The target, a bleomycin resistance protein from Alphaproteobacteria: MSDPAQIEVLPVLPSVDLAETKAFYTEKLGLSEVVHEDDTYLILRRPGLELHFWLTDDKTLCERTSVYIRGGGIDALYAEYEKRDILHPMGFTEREWGMKEFYVSDPHGNLLRFGRIPDGQEG

The starting design, a minibinder of 73 residues: SFSRYFRSAEDARLSERRAQDAQEFYPLHYELRDLIRQGRTGSGEFRATLAQARRVVAEDPHLRRALARLLAQ

In silico complex, binder last:
């Protein structure tokens, strides 16, 4: 049983094709645990990252949706995703606003932003 | 500083603008890469896609470098 005092915030993303979404997130992003699946809704998980998906016929919702995923654990995800050739081409770089970031887009246009504070004193 | 994500209030607006540019550039980058791999750099499709990519990357030095790297290959 999980700690009953723990609160989680989980993104719920639009998808215009749940089968395509499932294939991308399980095969490329490593969310290999299928927590729930029916014809209108999908829940995928990996340690530390759980995403929900709802079916829509409006692709523009996907193209205007993003999530921000933060934490020092994203460095390992970057290394994993670089090997799978799914990263935005700018790489994992320090942005003008002071965060170090990399990006992944899913097949329908949802933007996954991964960010952390740069290595300040040692970086 | 205003937060550990941003150094100033203007940075939040900049961050969103940059994310939007990156979202727009992503498909253009891979379309150009595919055309280069096909030997289609003399095509009208390549020229039109490149012109749009240049407009999209204009204000983001990281995207400009990504485009330049692609074209130098």

The site lay across the target's strands and adjoining loops. The binder's first helix ran from target Trp97, past Arg113, Tyr103 and Leu111, to His88 and Pro89. Its third helix and the preceding loop faced target Pro89, Met90 and Arg95. All structures and binding effects described here were computed, not measured.

Trial 1 put alanine in place of Phe6, a binder loop residue that rested against target Trp97. The variant outperformed the start in silico and became the best design so far. Ala6 made no lasting contact, while binder His62 reached target Met90 and binder Arg33 lost its salt bridge to target Asp85. These shifts did not clearly explain the gain.

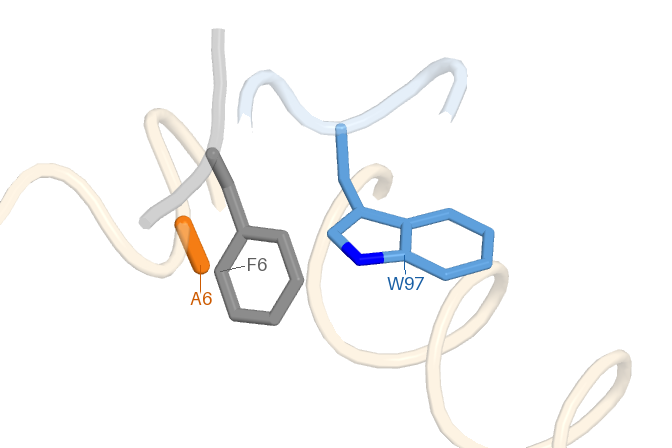
Alanine in place of Phe6 beside target Trp97, with the old side chain gray, the new one orange and the target blue. Each close-up shows one of several predicted models, with close polar atoms joined by dashes; a bond that most other predictions lack is treated as absent in the text.

Trial 2 combined phenylalanine in place of Leu14 with lysine in place of Ala22, first-helix positions that touched target Trp97 and Tyr103, respectively. Predicted affinity was far lower, and the pair was dropped. No reliable binding arrangement emerged. Either larger side chain might have crowded the interface, but their effects could not be separated.

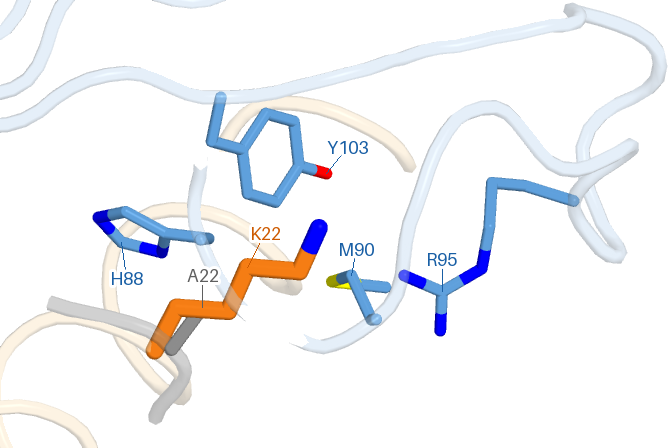
Lysine in place of Ala22, overlaid on the earlier pose with target His88, Met90, Arg95 and Tyr103.

In trial 3, tyrosine went in place of Ala19, which sat in the first helix against target Arg113. The design ranked far worse, so alanine stayed. The complex could not be modelled with confidence, perhaps because a helix lying this close to the target left no room for a ring.

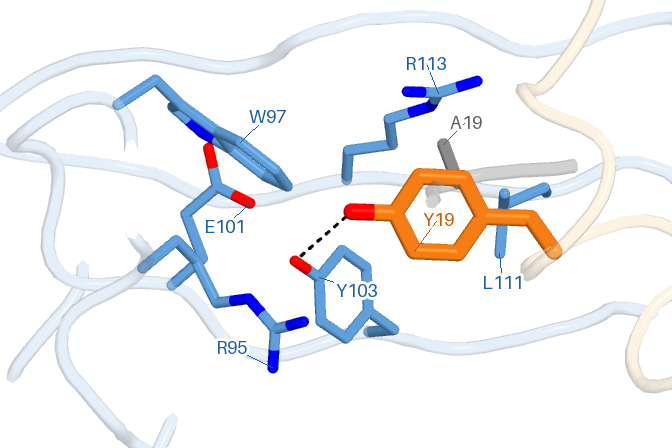
Tyrosine in place of Ala19, with target Trp97, Tyr103, Leu111 and Arg113 among the residues shown.

Trial 4 tested proline in place of Ala9, a first-helix residue with no steady target partner. It underperformed in silico and was not kept. Proline also stayed clear of the target, so the contacts offered no explanation.

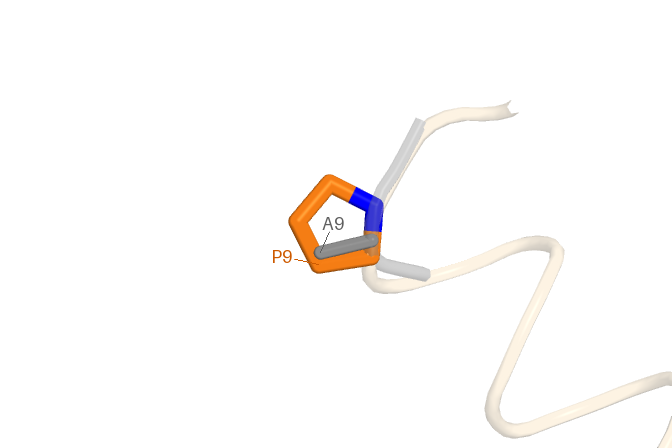
Proline in place of Ala9, with no target residue close enough to show.

Trial 5 put aspartate in place of Gln23. From the first helix, this glutamine lay against target Leu111 and hydrogen-bonded to the backbone of target Glu63, Thr65 and Gly109. Predicted affinity was much lower, and glutamine was retained. The variant had no dependable pose. Aspartate is shorter and its side chain cannot donate hydrogen bonds, so it probably could not replace those backbone links.

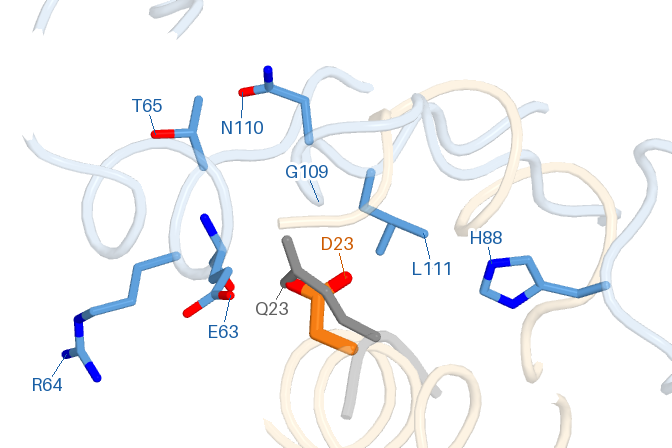
Aspartate in place of Gln23, overlaid on the earlier pose near target Glu63, Thr65, Gly109 and Leu111.

Trial 6 introduced tyrosine in place of Ser1, the binder's terminal residue, which grazed target Glu122. This ranked worse and was set aside. Tyrosine found no stable partner, though losing so faint a contact hardly accounted for the result.

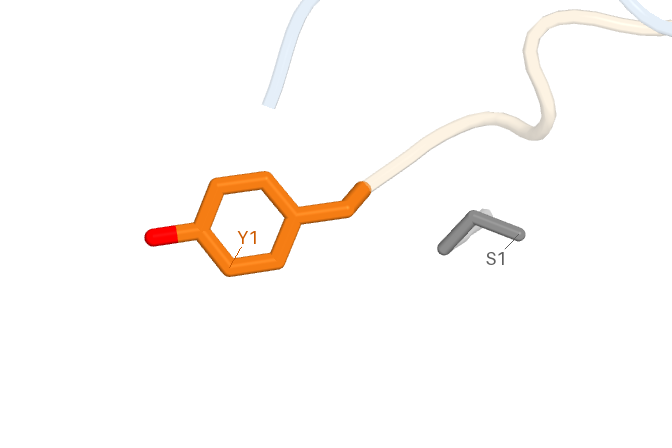
Tyrosine in place of Ser1, with the old binder overlaid on the new pose and no target residue nearby.

In trial 7, phenylalanine went in place of Asp60, a binder loop residue that formed a salt bridge with target Arg95 while lying near the like charge of target Glu96. The variant underperformed heavily in silico and was discarded. Its placement on the target was uncertain. Losing the salt bridge likely cost more than any relief from repulsion could repay.

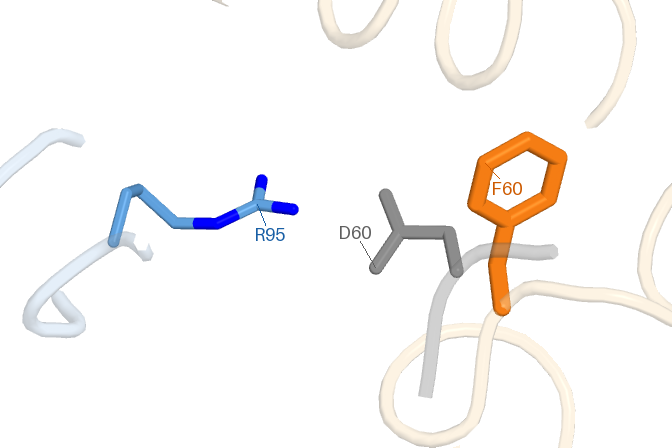
Phenylalanine in place of Asp60, overlaid on the earlier pose beside target Arg95.

Trial 8 tried asparagine in place of His62, a third-helix residue that touched target Met90, Thr93 and Arg95 and hydrogen-bonded to that threonine. Predicted affinity was about the same, and histidine stayed. Asparagine only brushed this patch. Elsewhere, binder Arg7 lost a hydrogen bond to the backbone of target Glu96, and binder Glu16 lost a salt bridge to target Arg113. The histidine's contacts apparently contributed little on balance.

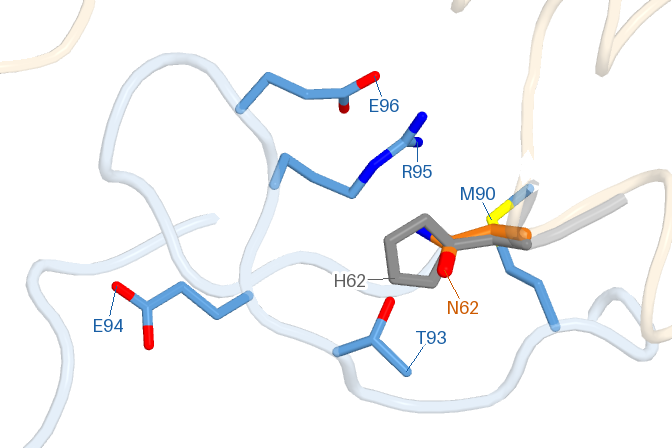
Asparagine in place of His62, with target Met90, Thr93, Glu94, Arg95 and Glu96.

Trial 9 put lysine in place of Gln23, the residue bonded to the backbone of target Glu63, Thr65 and Gly109. It ranked far worse and was dropped. No convincing complex was predicted. Lysine can donate hydrogen bonds, but its single amine may have been unable to span the backbone groups as a flat amide did.

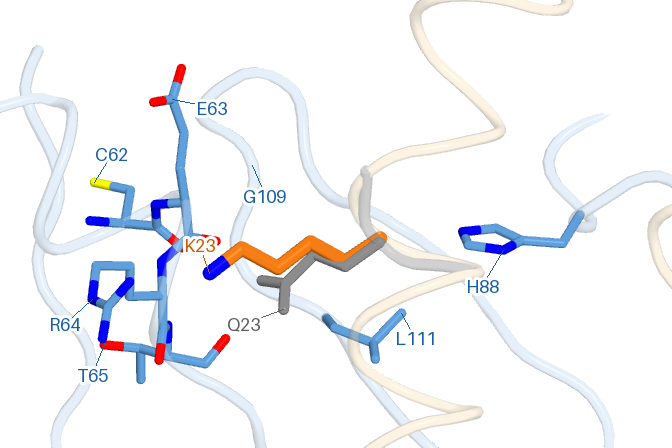
Lysine in place of Gln23, overlaid on the earlier pose near target Glu63, Thr65, Gly109 and Leu111.

Trial 10 paired glutamate in place of Ser15 with tyrosine in place of Asp60. The serine, in the first helix, touched target Trp97 and hydrogen-bonded to target Arg113, and the aspartate paired with target Arg95. Predicted affinity was far lower, so neither substitution was kept. The binding arrangement was unresolved. Crowding at binder position 15, the missing charge at position 60, or both could have been responsible.

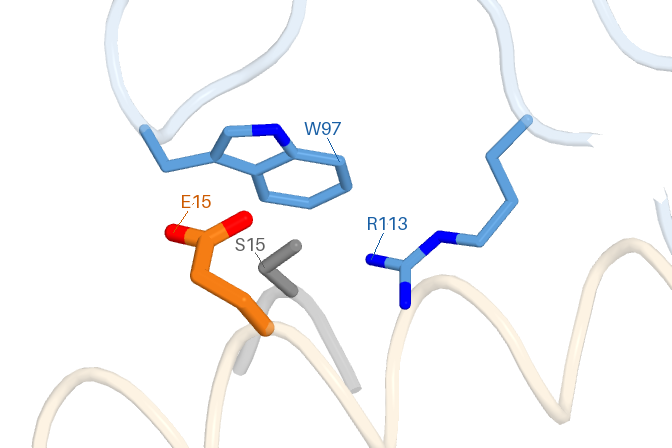
Glutamate in place of Ser15, overlaid on the earlier pose with target Trp97 and Arg113.

Trial 11 tested aspartate in place of His62, which lay against target Met90, Thr93 and Arg95. The variant ranked better and became the best design so far. Asp62 stayed against target Met90 and Arg95 and formed a salt bridge with the latter. Binder Arg18 no longer sat close to that arginine, and binder Arg7 lost its bond to the backbone of target Glu96. Because the similarly sized asparagine had made no difference, negative charge was the likely source of the gain.

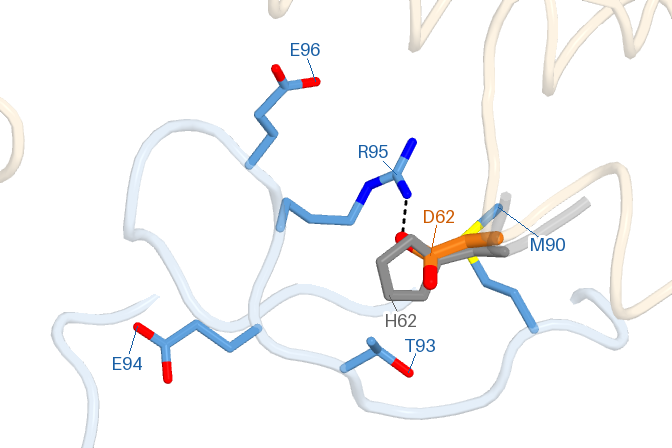
Aspartate in place of His62, with target Met90, Thr93, Glu94, Arg95 and Glu96.

Trial 12 combined tryptophan in place of Phe25, a first-helix residue that skimmed target Pro89, with isoleucine in place of Asp60, still paired with target Arg95. In silico, it underperformed the best design so far by a wide margin and was discarded. Trp25 settled against target His88 and Pro89, and binder Gln23 reached target Arg64, but Ile60 had no lasting contact. The lost salt bridge was a plausible cause, given trial 7, although the tryptophan was never tested alone.

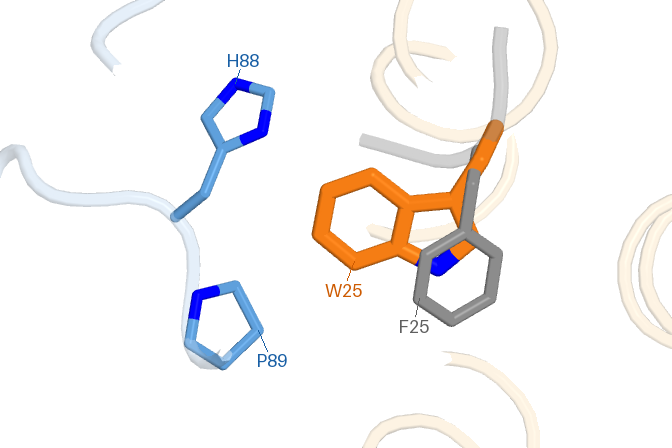
Tryptophan in place of Phe25, beside target His88 and Pro89.

Trial 13 put methionine in place of Arg4, a loop residue without a steady partner, and leucine in place of His29, which met target Pro89 from the first helix. Predicted affinity was lower, and both were dropped. Met4 touched target Ile117 and Leu29 kept the proline contact, while binder Tyr5 and Tyr26 gained contact with target Arg70 and Pro89, respectively. The added packing left the decline unexplained.

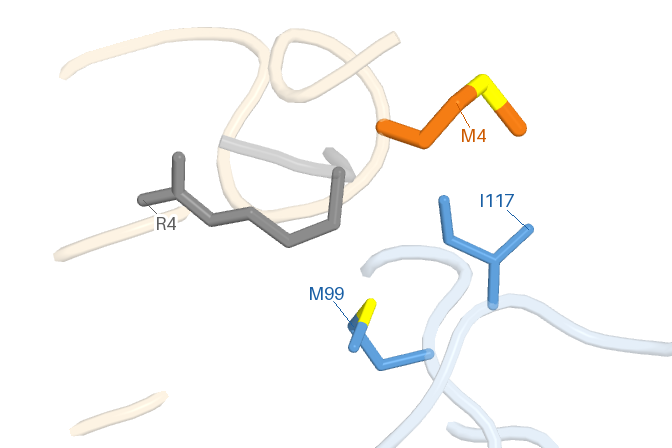
Methionine in place of Arg4, near target Met99 and Ile117.

Trial 14 repeated proline in place of Ala9, which still made no steady contact, now in the design carrying Asp62. The ranking was essentially unchanged, and alanine remained. Pro9 did not engage the target, though binder Arg7 came to rest on target Trp97. The contrast with trial 4 suggested that the effect depended on the surrounding sequence.

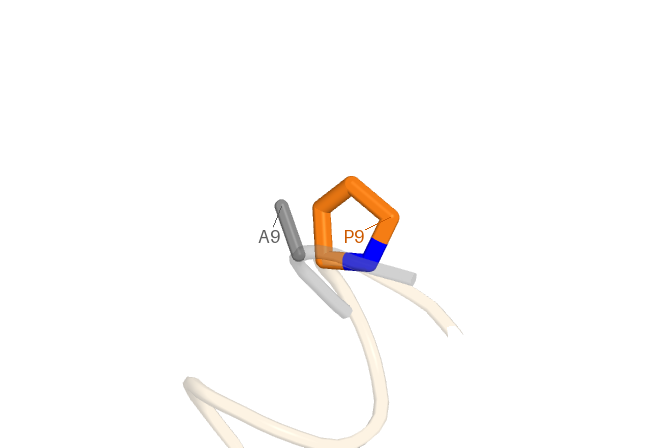
Proline in place of Ala9, with no target residue within drawing range.

In trial 15, arginine went in place of Gln23, which at this stage touched target Leu111 and bonded to the backbone of target Cys62, Glu63, Thr65 and Gly109. The variant performed about equally in silico and was not adopted. Arg23 kept the bonds to target Glu63 and Gly109 and lay against Glu63 and Leu111. Binder Phe25, Tyr30 and Arg33 gained contacts with target Pro89, Leu87 and Asp85, respectively. Arginine's flat, hydrogen-donating tip may have mimicked glutamine better than lysine or aspartate could, although those were tested before Asp62 was present.

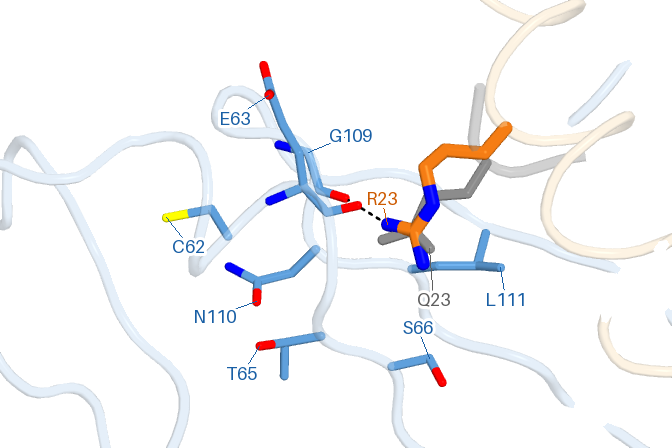
Arginine in place of Gln23, near target Cys62, Glu63, Thr65, Gly109 and Leu111.

Trial 16 joined proline in place of Ala9, which lacked a target partner, with leucine in place of Tyr26, a first-helix residue against target His88 and Ser105. Predicted affinity was higher, and both substitutions were carried forward. Leu26 nestled against target His88 and Pro89, while Pro9 remained unengaged. Binder Ala22 now touched target His88 and hydrogen-bonded to it through its own backbone, and binder Asp62 reached target Thr93. Proline alone had been neutral in this background, which pointed to leucine, alone or together with proline. The smaller side chain may have let the helix sit closer.

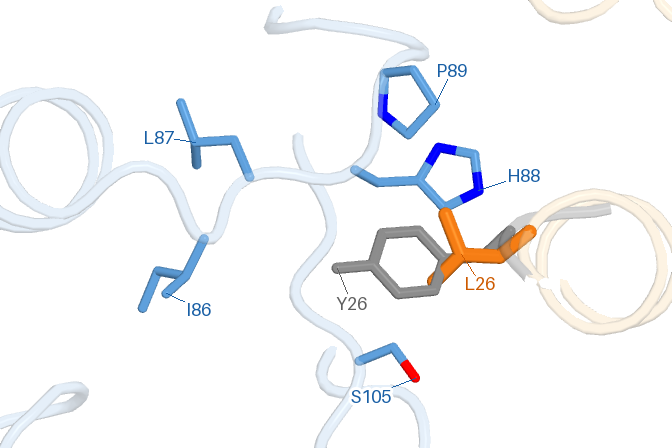
Leucine in place of Tyr26, with target Ile86, Leu87, His88, Pro89 and Ser105.

Trial 17 put arginine in place of Glu59, a binder loop residue with no regular target contact. It ranked about level with the best design so far and was not kept. Arg59 found no partner either, though binder Arg7 gained a hydrogen bond to the backbone of target Trp97. Charge at position 59 seemed to matter little.

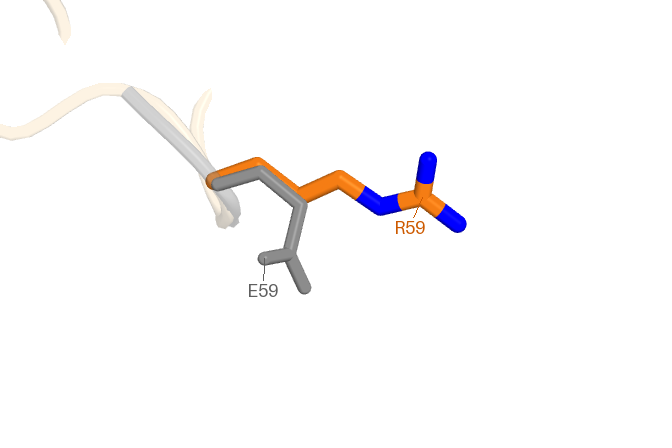
Arginine in place of Glu59, with no target residue close enough to show.

The best design overall came from trial 16: SFSRYARSPEDARLSERRAQDAQEFLPLHYELRDLIRQGRTGSGEFRATLAQARRVVAEDPDLRRALARLLAQ

It carried alanine in place of Phe6, proline in place of Ala9, leucine in place of Tyr26 and aspartate in place of His62. It ranked far better than the start, and its interface was predicted with confidence.

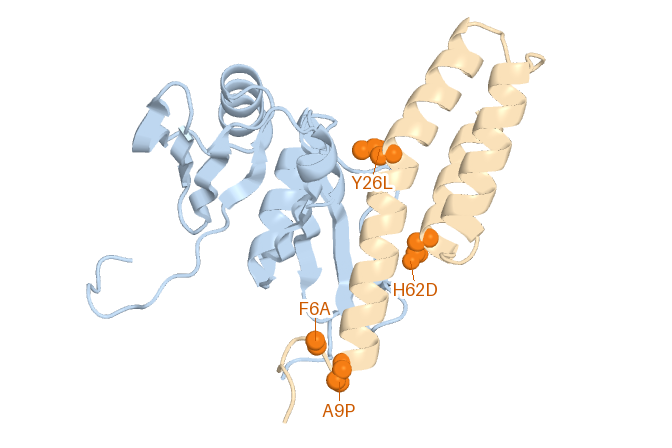
The final complex, with the target pale blue, the binder pale orange and the substituted side chains as orange spheres.

Overall, the predictions favored acidic side chains at binder positions 60 and 62, facing target Arg95. They favored a flat hydrogen-bond donor at position 23, glutamine or arginine, to reach the target backbone, and apparently leucine over tyrosine at position 26, against target His88 and Pro89. Small residues suited the close-fitting face of the first helix, most clearly at position 19 and less certainly at 15 and 22. Binder Asp11, Leu14 and Arg18 covered target Trp97, though none was varied alone. The predictions argued against a bulky ring at position 19, aspartate or lysine at 23, and trading the charge at 60 for an aromatic or aliphatic side chain.